# A Helical Minibinder Against Uracil-DNA Glycosylase

Our starting design is an 83-residue minibinder whose three helices gather around a single leucine on the target, uracil-DNA glycosylase from Porphyromonas gingivalis. Every structure and every effect on binding here comes from computation, with nothing measured.

Here is the target: MKEVRIEAGWKKVLQEEFDKFYFEKLTDFVREEYRQSPIYPPARFIFRAFDTCPFDRVKVVILGQDPYHEPGQAEGLAFSVPTGIPIPPSLRNICEEIRTDTGQPAHIDGGSLLPWVEQGVLLLNATLTVRASQAGSHQGHGWETFTDAAIEALAKRREHLVFLLWGSYARRKSAMIDPRCHLILEAPHPSPLSAHRGFFGCKHFSRTNAYLRQHGIAPIVW

And here is the starting binder: VTADDAEIEEALFARLRALIIQFWKEIDEERDEDDDGDNGDDDDDDDDDDAEVARLRRYLEDYFREQGPSEYEEKLLKYFLSY

Predicted structure:
């Protein structure tokens, strides 16, 4: 099997997945998709969430579903867009909740969430690739099995992490996470369609920091 | 981007937000008709809004499609509903 290029700490943790048949099939599917169509993110960024937030440095996990599917948006980090790209609606709502929750503007660079990632925020999509203009097009091909393994590894091998689970898909992942070992914070998705159902006012950013401080972990500057 | 483009965006998003807020207000009023006991553990979790979010998305798409939107307005709608 071809070598998977991923940060060394994550490679050790996920090595069994790379050897499984579903991952072989997933790899074949993804490679064919990149040959035939515009696929996002650019291939060098598929594992960027892992590469920029090593396993042992994770403090907080934020789950997305699939990458942005329009040109220039997806960069391998859930919710994040490159500096200079218009801030997407869900990210705008996240920034508004940070402002009302903490009293400070979000600590970001345009639409880039790298400032959070550098502090130990894992920005992980459930599916890591998508066909241009076709949201959800790569669901059900094995990405979810792979990213579930990453979540499970964090939940079982780490302690005192914070999992931010927004929307019903992400909230279903709480079953893999022992709430005695970690903080699980759930809310409706920050999309304009659902944010008024309780994402606004959820205070997840200050609640995360209270938990981290309680366990002697440096808080996130949000 | 022009001053007219910014005006179109503001008007469209304001209309979308108003429709979204009204939609959820109506859902809440329907649920309050039958609400007299708090017997559901994690009632917020049992309020599975996924079906309602999908219905709301379809409603907004159909509503604005019938308005005869410009190409720019269709792009803005796609952006607004993307995430």
């Amino acid at each position: 099997m071809k070598e998977v290029r991923i940060e060394a700490g994550w490679k050790k943790v996920l090595q069994e997945e790379f050897d499984k048949f579903y991952f072989e099939k997933l790899t074949d599917f993804v490679r064919e998709e990149y040959r035939q169509s515009p696929i996002y993110p650019p291939a060098r960024f598929i594992f960027r969430a892992f590469d920029t937030c090593p396993f042992d440095r994770v403090k907080v996990v934020i789950l997305g579903q699939d990458p942005y599917h329009e040109p220039g948006q997806a960069e391998g980090l859930a919710f994040s867009v490159p500096t200079g790209i218009p801030i997407p609606p869900s990210l705008r709502n996240i920034c508004e909740e940070i402002r009302t929750d903490t009293g400070q503007p979000a600590h970001i660079d345009g639409g880039s969430l790298l400032p959070w990632v550098e502090q130990g925020v894992l920005l992980l999509n459930a599916t890591l690739t998508v066909r241009a203009s076709q949201a959800g097009s790569h669901q059900g091909h094995g990405w979810e099995t792979f990213t579930d393994a990453a979540i499970e590894a964090l939940a079982k091998r780490r302690e005192h992490l914070v999992f931010l689970l927004w929307g019903s898909y992400a909230r279903r992942k709480s079953a893999m996470i022992d709430p005695r070992c970690h903080l699980i914070l759930e809310a409706p998705h920050p999309s304009p369609l659902s944010a008024h159902r309780g994402f606004f006012g959820c205070k997840h950013f200050s609640r995360t920091n209270a938990y981290l401080r309680q366990h002697g972990i440096a808080p996130i500057v949000w | 981007v022009t001053a007219d483009d910014a005006e179109i965006e503001e008007a469209l998003f304001a209309r979308l937000r108003a429709l979204i807020i009204q939609f959820w207000k109506e859902i809440d009023e329907e649920r309050d008709e039958d609400d007299d006991g708090d017997n559901g553990d994690d009632d917020d979790d049992d309020d599975d809004d996924d079906a309602e979010v999908a219905r709301l998305r379809r409603y907004l798409e159909d509503y604005f499609r019938e308005q005869g939107p410009s190409e720019y307005e269709e792009k803005l709608l796609k952006y607004f509903l993307s995430y």

That leucine, L193, sits in a target loop, surrounded by the binder's I20, W24, V53, L56, R57 and L81. Nearby, the binder's D28 and D49 form salt bridges with the target's R197. On the other flank, the binder's Y79 lies against the target's P88 and P89, while its final residue, Y83, reaches the target's Y68 and S90.

We try each mutation on the best design so far, which I'll call the incumbent.

## W24N

The W24N change seems to hurt predicted binding badly. In the binder's first helix, W24 hydrogen-bonds to the backbone of the target's L193 and rests against R197. With asparagine, the complex has no reliable pose, so we cannot describe new contacts. Presumably this short amide cannot replace the reach and broad surface of an indole. We keep W24.

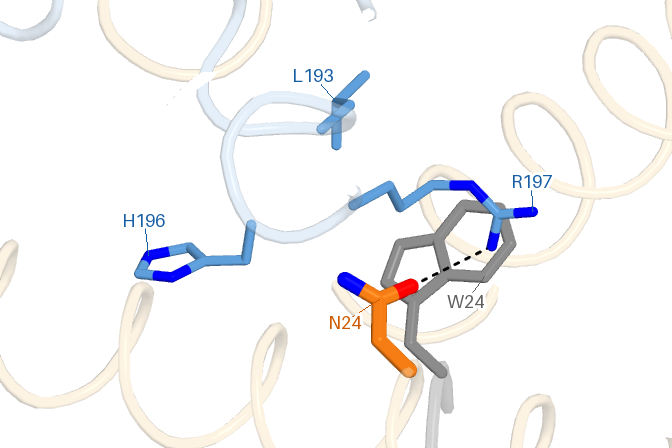
W24N beside the target's L193, H196 and R197, with the old side chain in gray, the new one in orange and target residues in blue. In every panel, a dashed line is a polar contact in that particular model; the text follows the consensus of the predictions, so the two can differ.

## D44E

Effect on affinity, D44E: none expected. D44, in a binder loop, only grazes the target's R171. Glutamate carries the same charge a little farther out but finds no lasting partner. The incumbent stays.

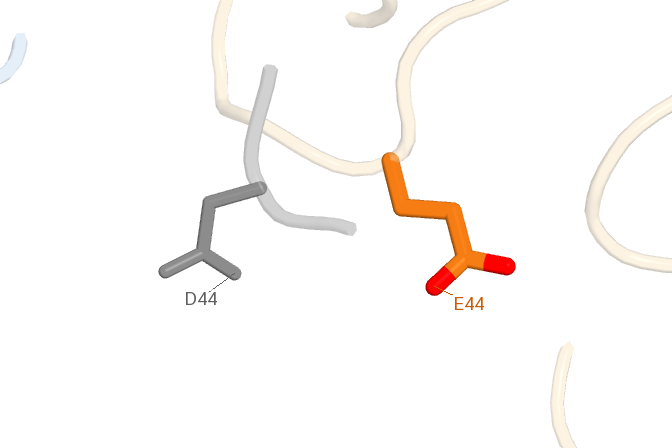
D44E, with the old binder overlaid on the new pose and no target residue near enough to draw.

## I20V

Basically, I20V pushes predicted binding upward. Isoleucine at this first-helix position packs against the target's L193, and so does valine, so the contacts don't explain the gain. Perhaps a side chain one carbon smaller fits more comfortably around the leucine. This design becomes the incumbent.

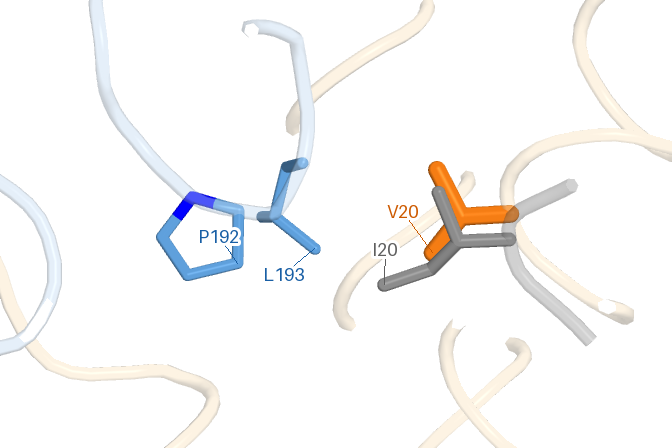
I20V next to the target's P192 and L193.

## D44M

The D44M change seems to do nothing for predicted binding. Neither aspartate nor methionine holds on to the target from this loop, although the binder's D46 now touches the target's S168. With acidic and hydrophobic replacements both making little difference, position 44 probably lies outside the working interface. We leave it alone.

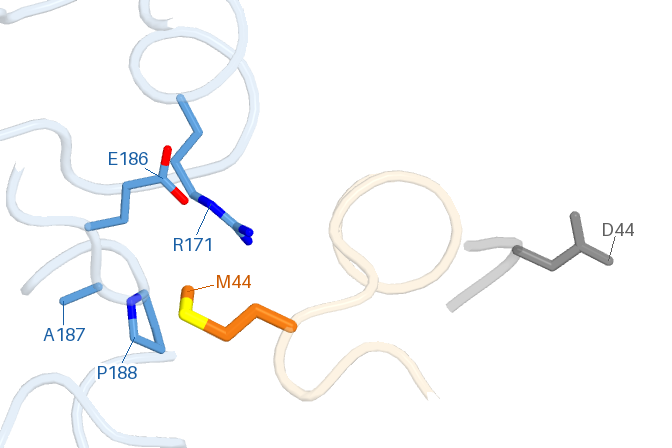
D44M near the target's R171, E186, A187 and P188, with the old binder overlaid on the new pose.

## W24N, with V20 in place

Expected effect on affinity, W24N: strongly detrimental. Once again we give up tryptophan's hydrogen bond to the target's L193 backbone and its packing on R197, and once again no trustworthy pose emerges. The need for W24 apparently holds with either residue at position 20, so it stays.

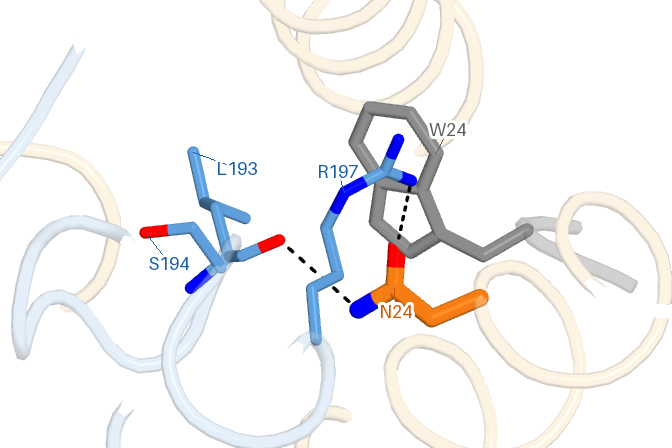
W24N alongside the target's L193, S194 and R197.

## Y79Q

Basically, Y79Q pushes predicted binding downward. In the incumbent, Y79 on the third helix covers the target's P88 and P89 and hydrogen-bonds to R92 and the backbone of I87. Glutamine merely brushes P89. Aromatic rings stack well on prolines, and a flexible amide is likely a poor substitute. We keep the tyrosine.

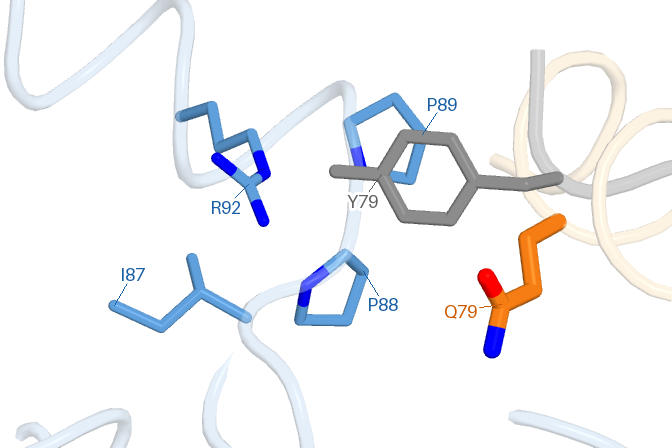
Y79Q with the target's I87, P88, P89 and R92.

## Y79E

The Y79E change seems to hurt predicted binding too. Glutamate does pack against the target's P89, and the binder's F13 joins it there, but the P88 contact and the hydrogen bonds to I87 and R92 disappear. Both replacements suggest that this spot wants tyrosine's combination of ring and hydroxyl. Y79 remains.

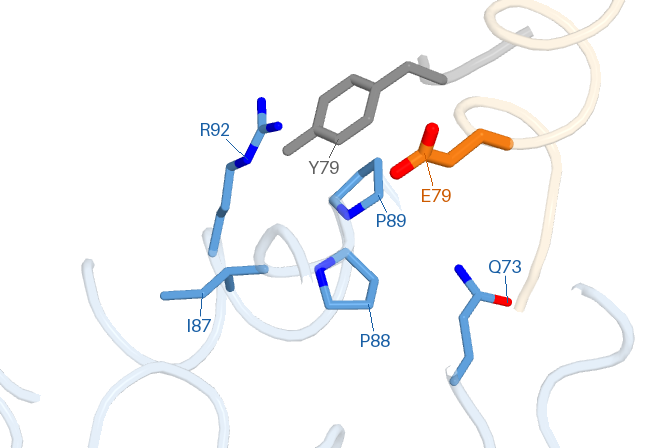
Y79E among the target's Q73, I87, P88, P89 and R92.

## D49F

Expected effect on affinity, D49F: detrimental. By now D49, in the second helix, has no stable contact with the target. Phenylalanine packs against the target's S194 and R197. Elsewhere, the binder's D46 meets S168 and its Y79 hydrogen-bonds to the P86 backbone, while its D50 loses a salt bridge to R172.

Notice that added contacts need not improve a design. A bulky hydrophobe may suit this polar patch poorly, though the contacts don't settle the cause. We keep D49.

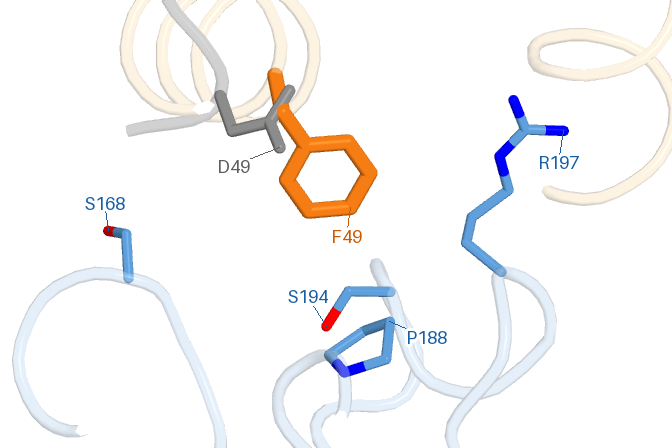
D49F near the target's S168, P188, S194 and R197.

## S82M

Basically, S82M pushes predicted binding downward. S82, in the binder's tail, sits lightly against the target's P89 and P192. Methionine extends to Y68, Q73 and P89 of the target. That looks like useful packing and doesn't account for the loss, but a long side chain might crowd the tail. Serine stays.

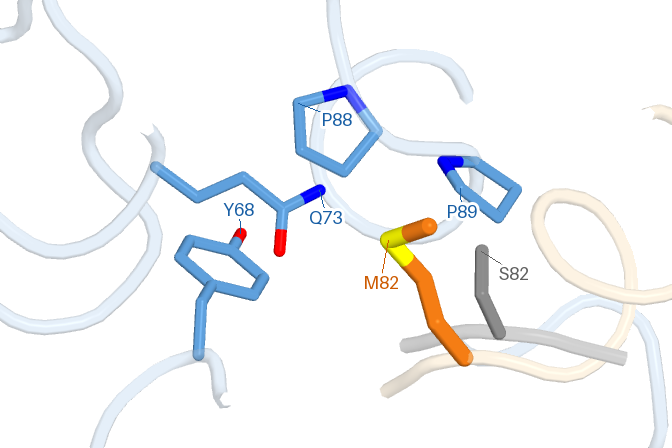
S82M with the target's Y68, Q73, P88 and P89.

## D50M

The D50M change seems to leave predicted binding where it was. On the second helix, we trade aspartate's salt bridge with the target's R172 for methionine packing against S168. Either the two are worth about the same, or neither matters much. The incumbent is unchanged.

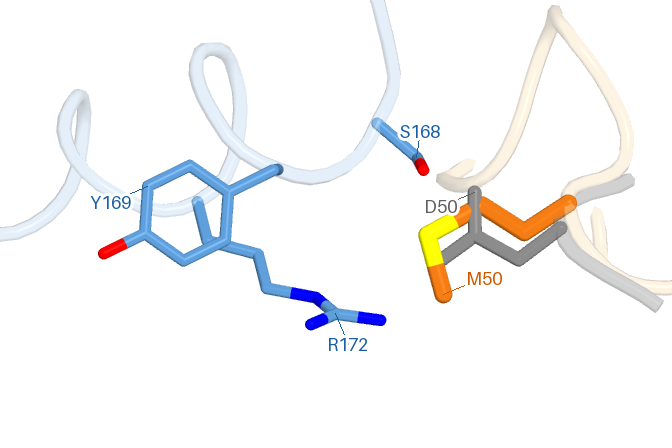
D50M beside the target's S168, Y169 and R172.

## Y83S

Effect on affinity, Y83S: none expected. In the incumbent, the terminal tyrosine leans on the target's H189. Serine just skims Y68, P88, P89 and S90. Since losing the ring costs so little, it probably contributes little here. With nothing gained, we carry Y83 forward.

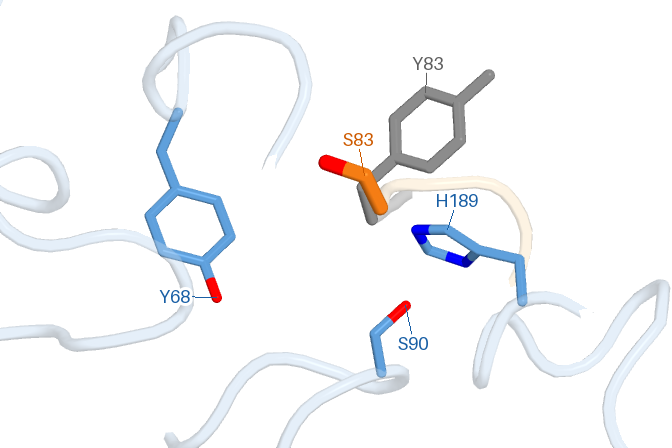
Y83S near the target's Y68, S90 and H189.

## R17T

Basically, R17T pushes predicted binding upward. R17, in the first helix, hardly reaches the target's H196, whereas threonine packs against it. A compact, branched side chain plausibly settles on the histidine ring better than a long, charged one. The binder's D50 also loses its salt bridge to R172, another sign that this pairing is dispensable. T17 joins V20 in the new incumbent.

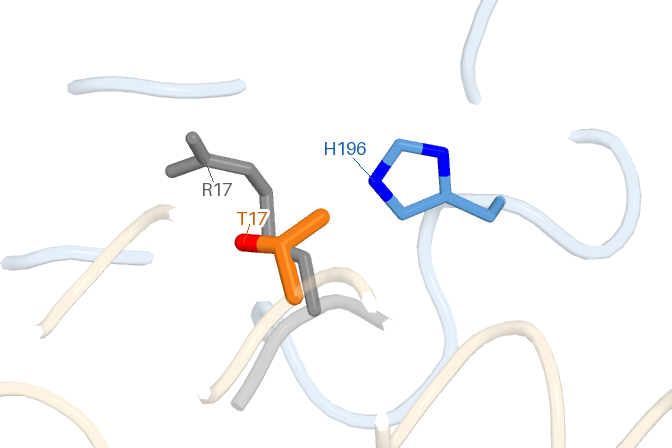
R17T next to the target's H196.

## E9F

The E9F change seems to make no difference to predicted binding. E9, early in the first helix, has only a glancing contact with the target's R92, and phenylalanine makes no consistent contact at all. The binder's E10 picks up a salt bridge to R92, which may compensate. We keep E9.

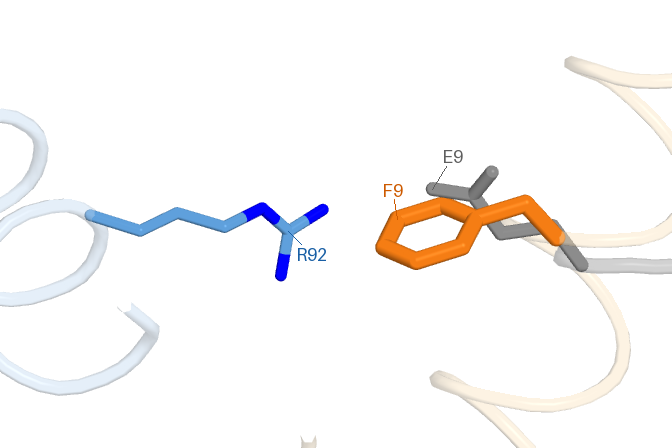
E9F near the target's R92.

## Y83P

Expected effect on affinity, Y83P: beneficial. In the current incumbent, Y83 makes a backbone-to-backbone hydrogen bond with the target's S90. Proline, which has no backbone NH, gives up that bond and packs against the target's Y68 and H69. Serine brought no gain earlier, so shrinking the residue is unlikely to be the whole story. Proline's ring probably suits these aromatic neighbors, and may stiffen the tail as well. This design becomes the incumbent.

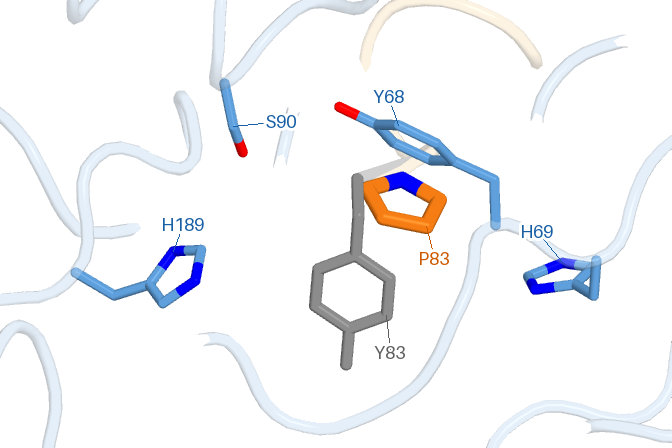
Y83P with the target's Y68, H69, S90 and H189.

## F13M

Basically, F13M moves predicted binding nowhere. F13, in the first helix, packs against the target's R92, while methionine makes only faint contact. That packing therefore looks like a minor contribution, and we keep F13.

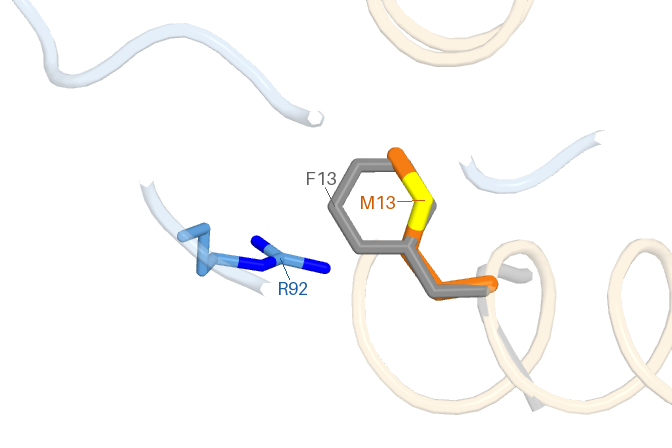
F13M beside the target's R92.

## What this target wants

The best design overall carries R17T+I20V+Y83P. It is predicted to bind far better than the start, with a confidently modelled interface.

Here is its sequence: VTADDAEIEEALFARLTALVIQFWKEIDEERDEDDDGDNGDDDDDDDDDDAEVARLRRYLEDYFREQGPSEYEEKLLKYFLSP

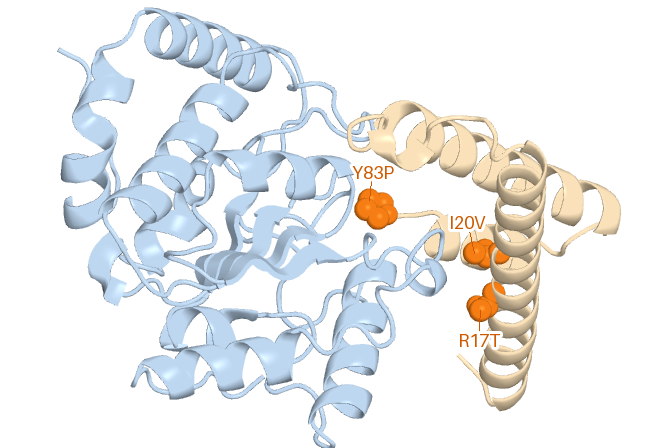
The final complex, with the target in pale blue, the binder in pale orange and side chains that differ from the start as orange spheres.

The predictions favor a largely hydrophobic cradle around the target's L193 and P192, built from the binder's V20, V53, L56, R57, F80 and L81. Of these, only position 20 was varied, and valine is preferred to isoleucine. The binder's W24 appears to be the main anchor, bonding to the L193 backbone and lying against R197, which also pairs with the binder's D28.

Around that core, the predictions favor a compact threonine at binder position 17 against the target's H196, tyrosine at 79 over P88 and P89, and proline at 83 against Y68 and H69. Binder positions 9, 13, 44 and 50 tolerate the replacements tried. What the predictions argue against is swapping W24 or Y79 for smaller polar residues, or adding hydrophobic bulk at 49 or 82, even when it creates new contacts.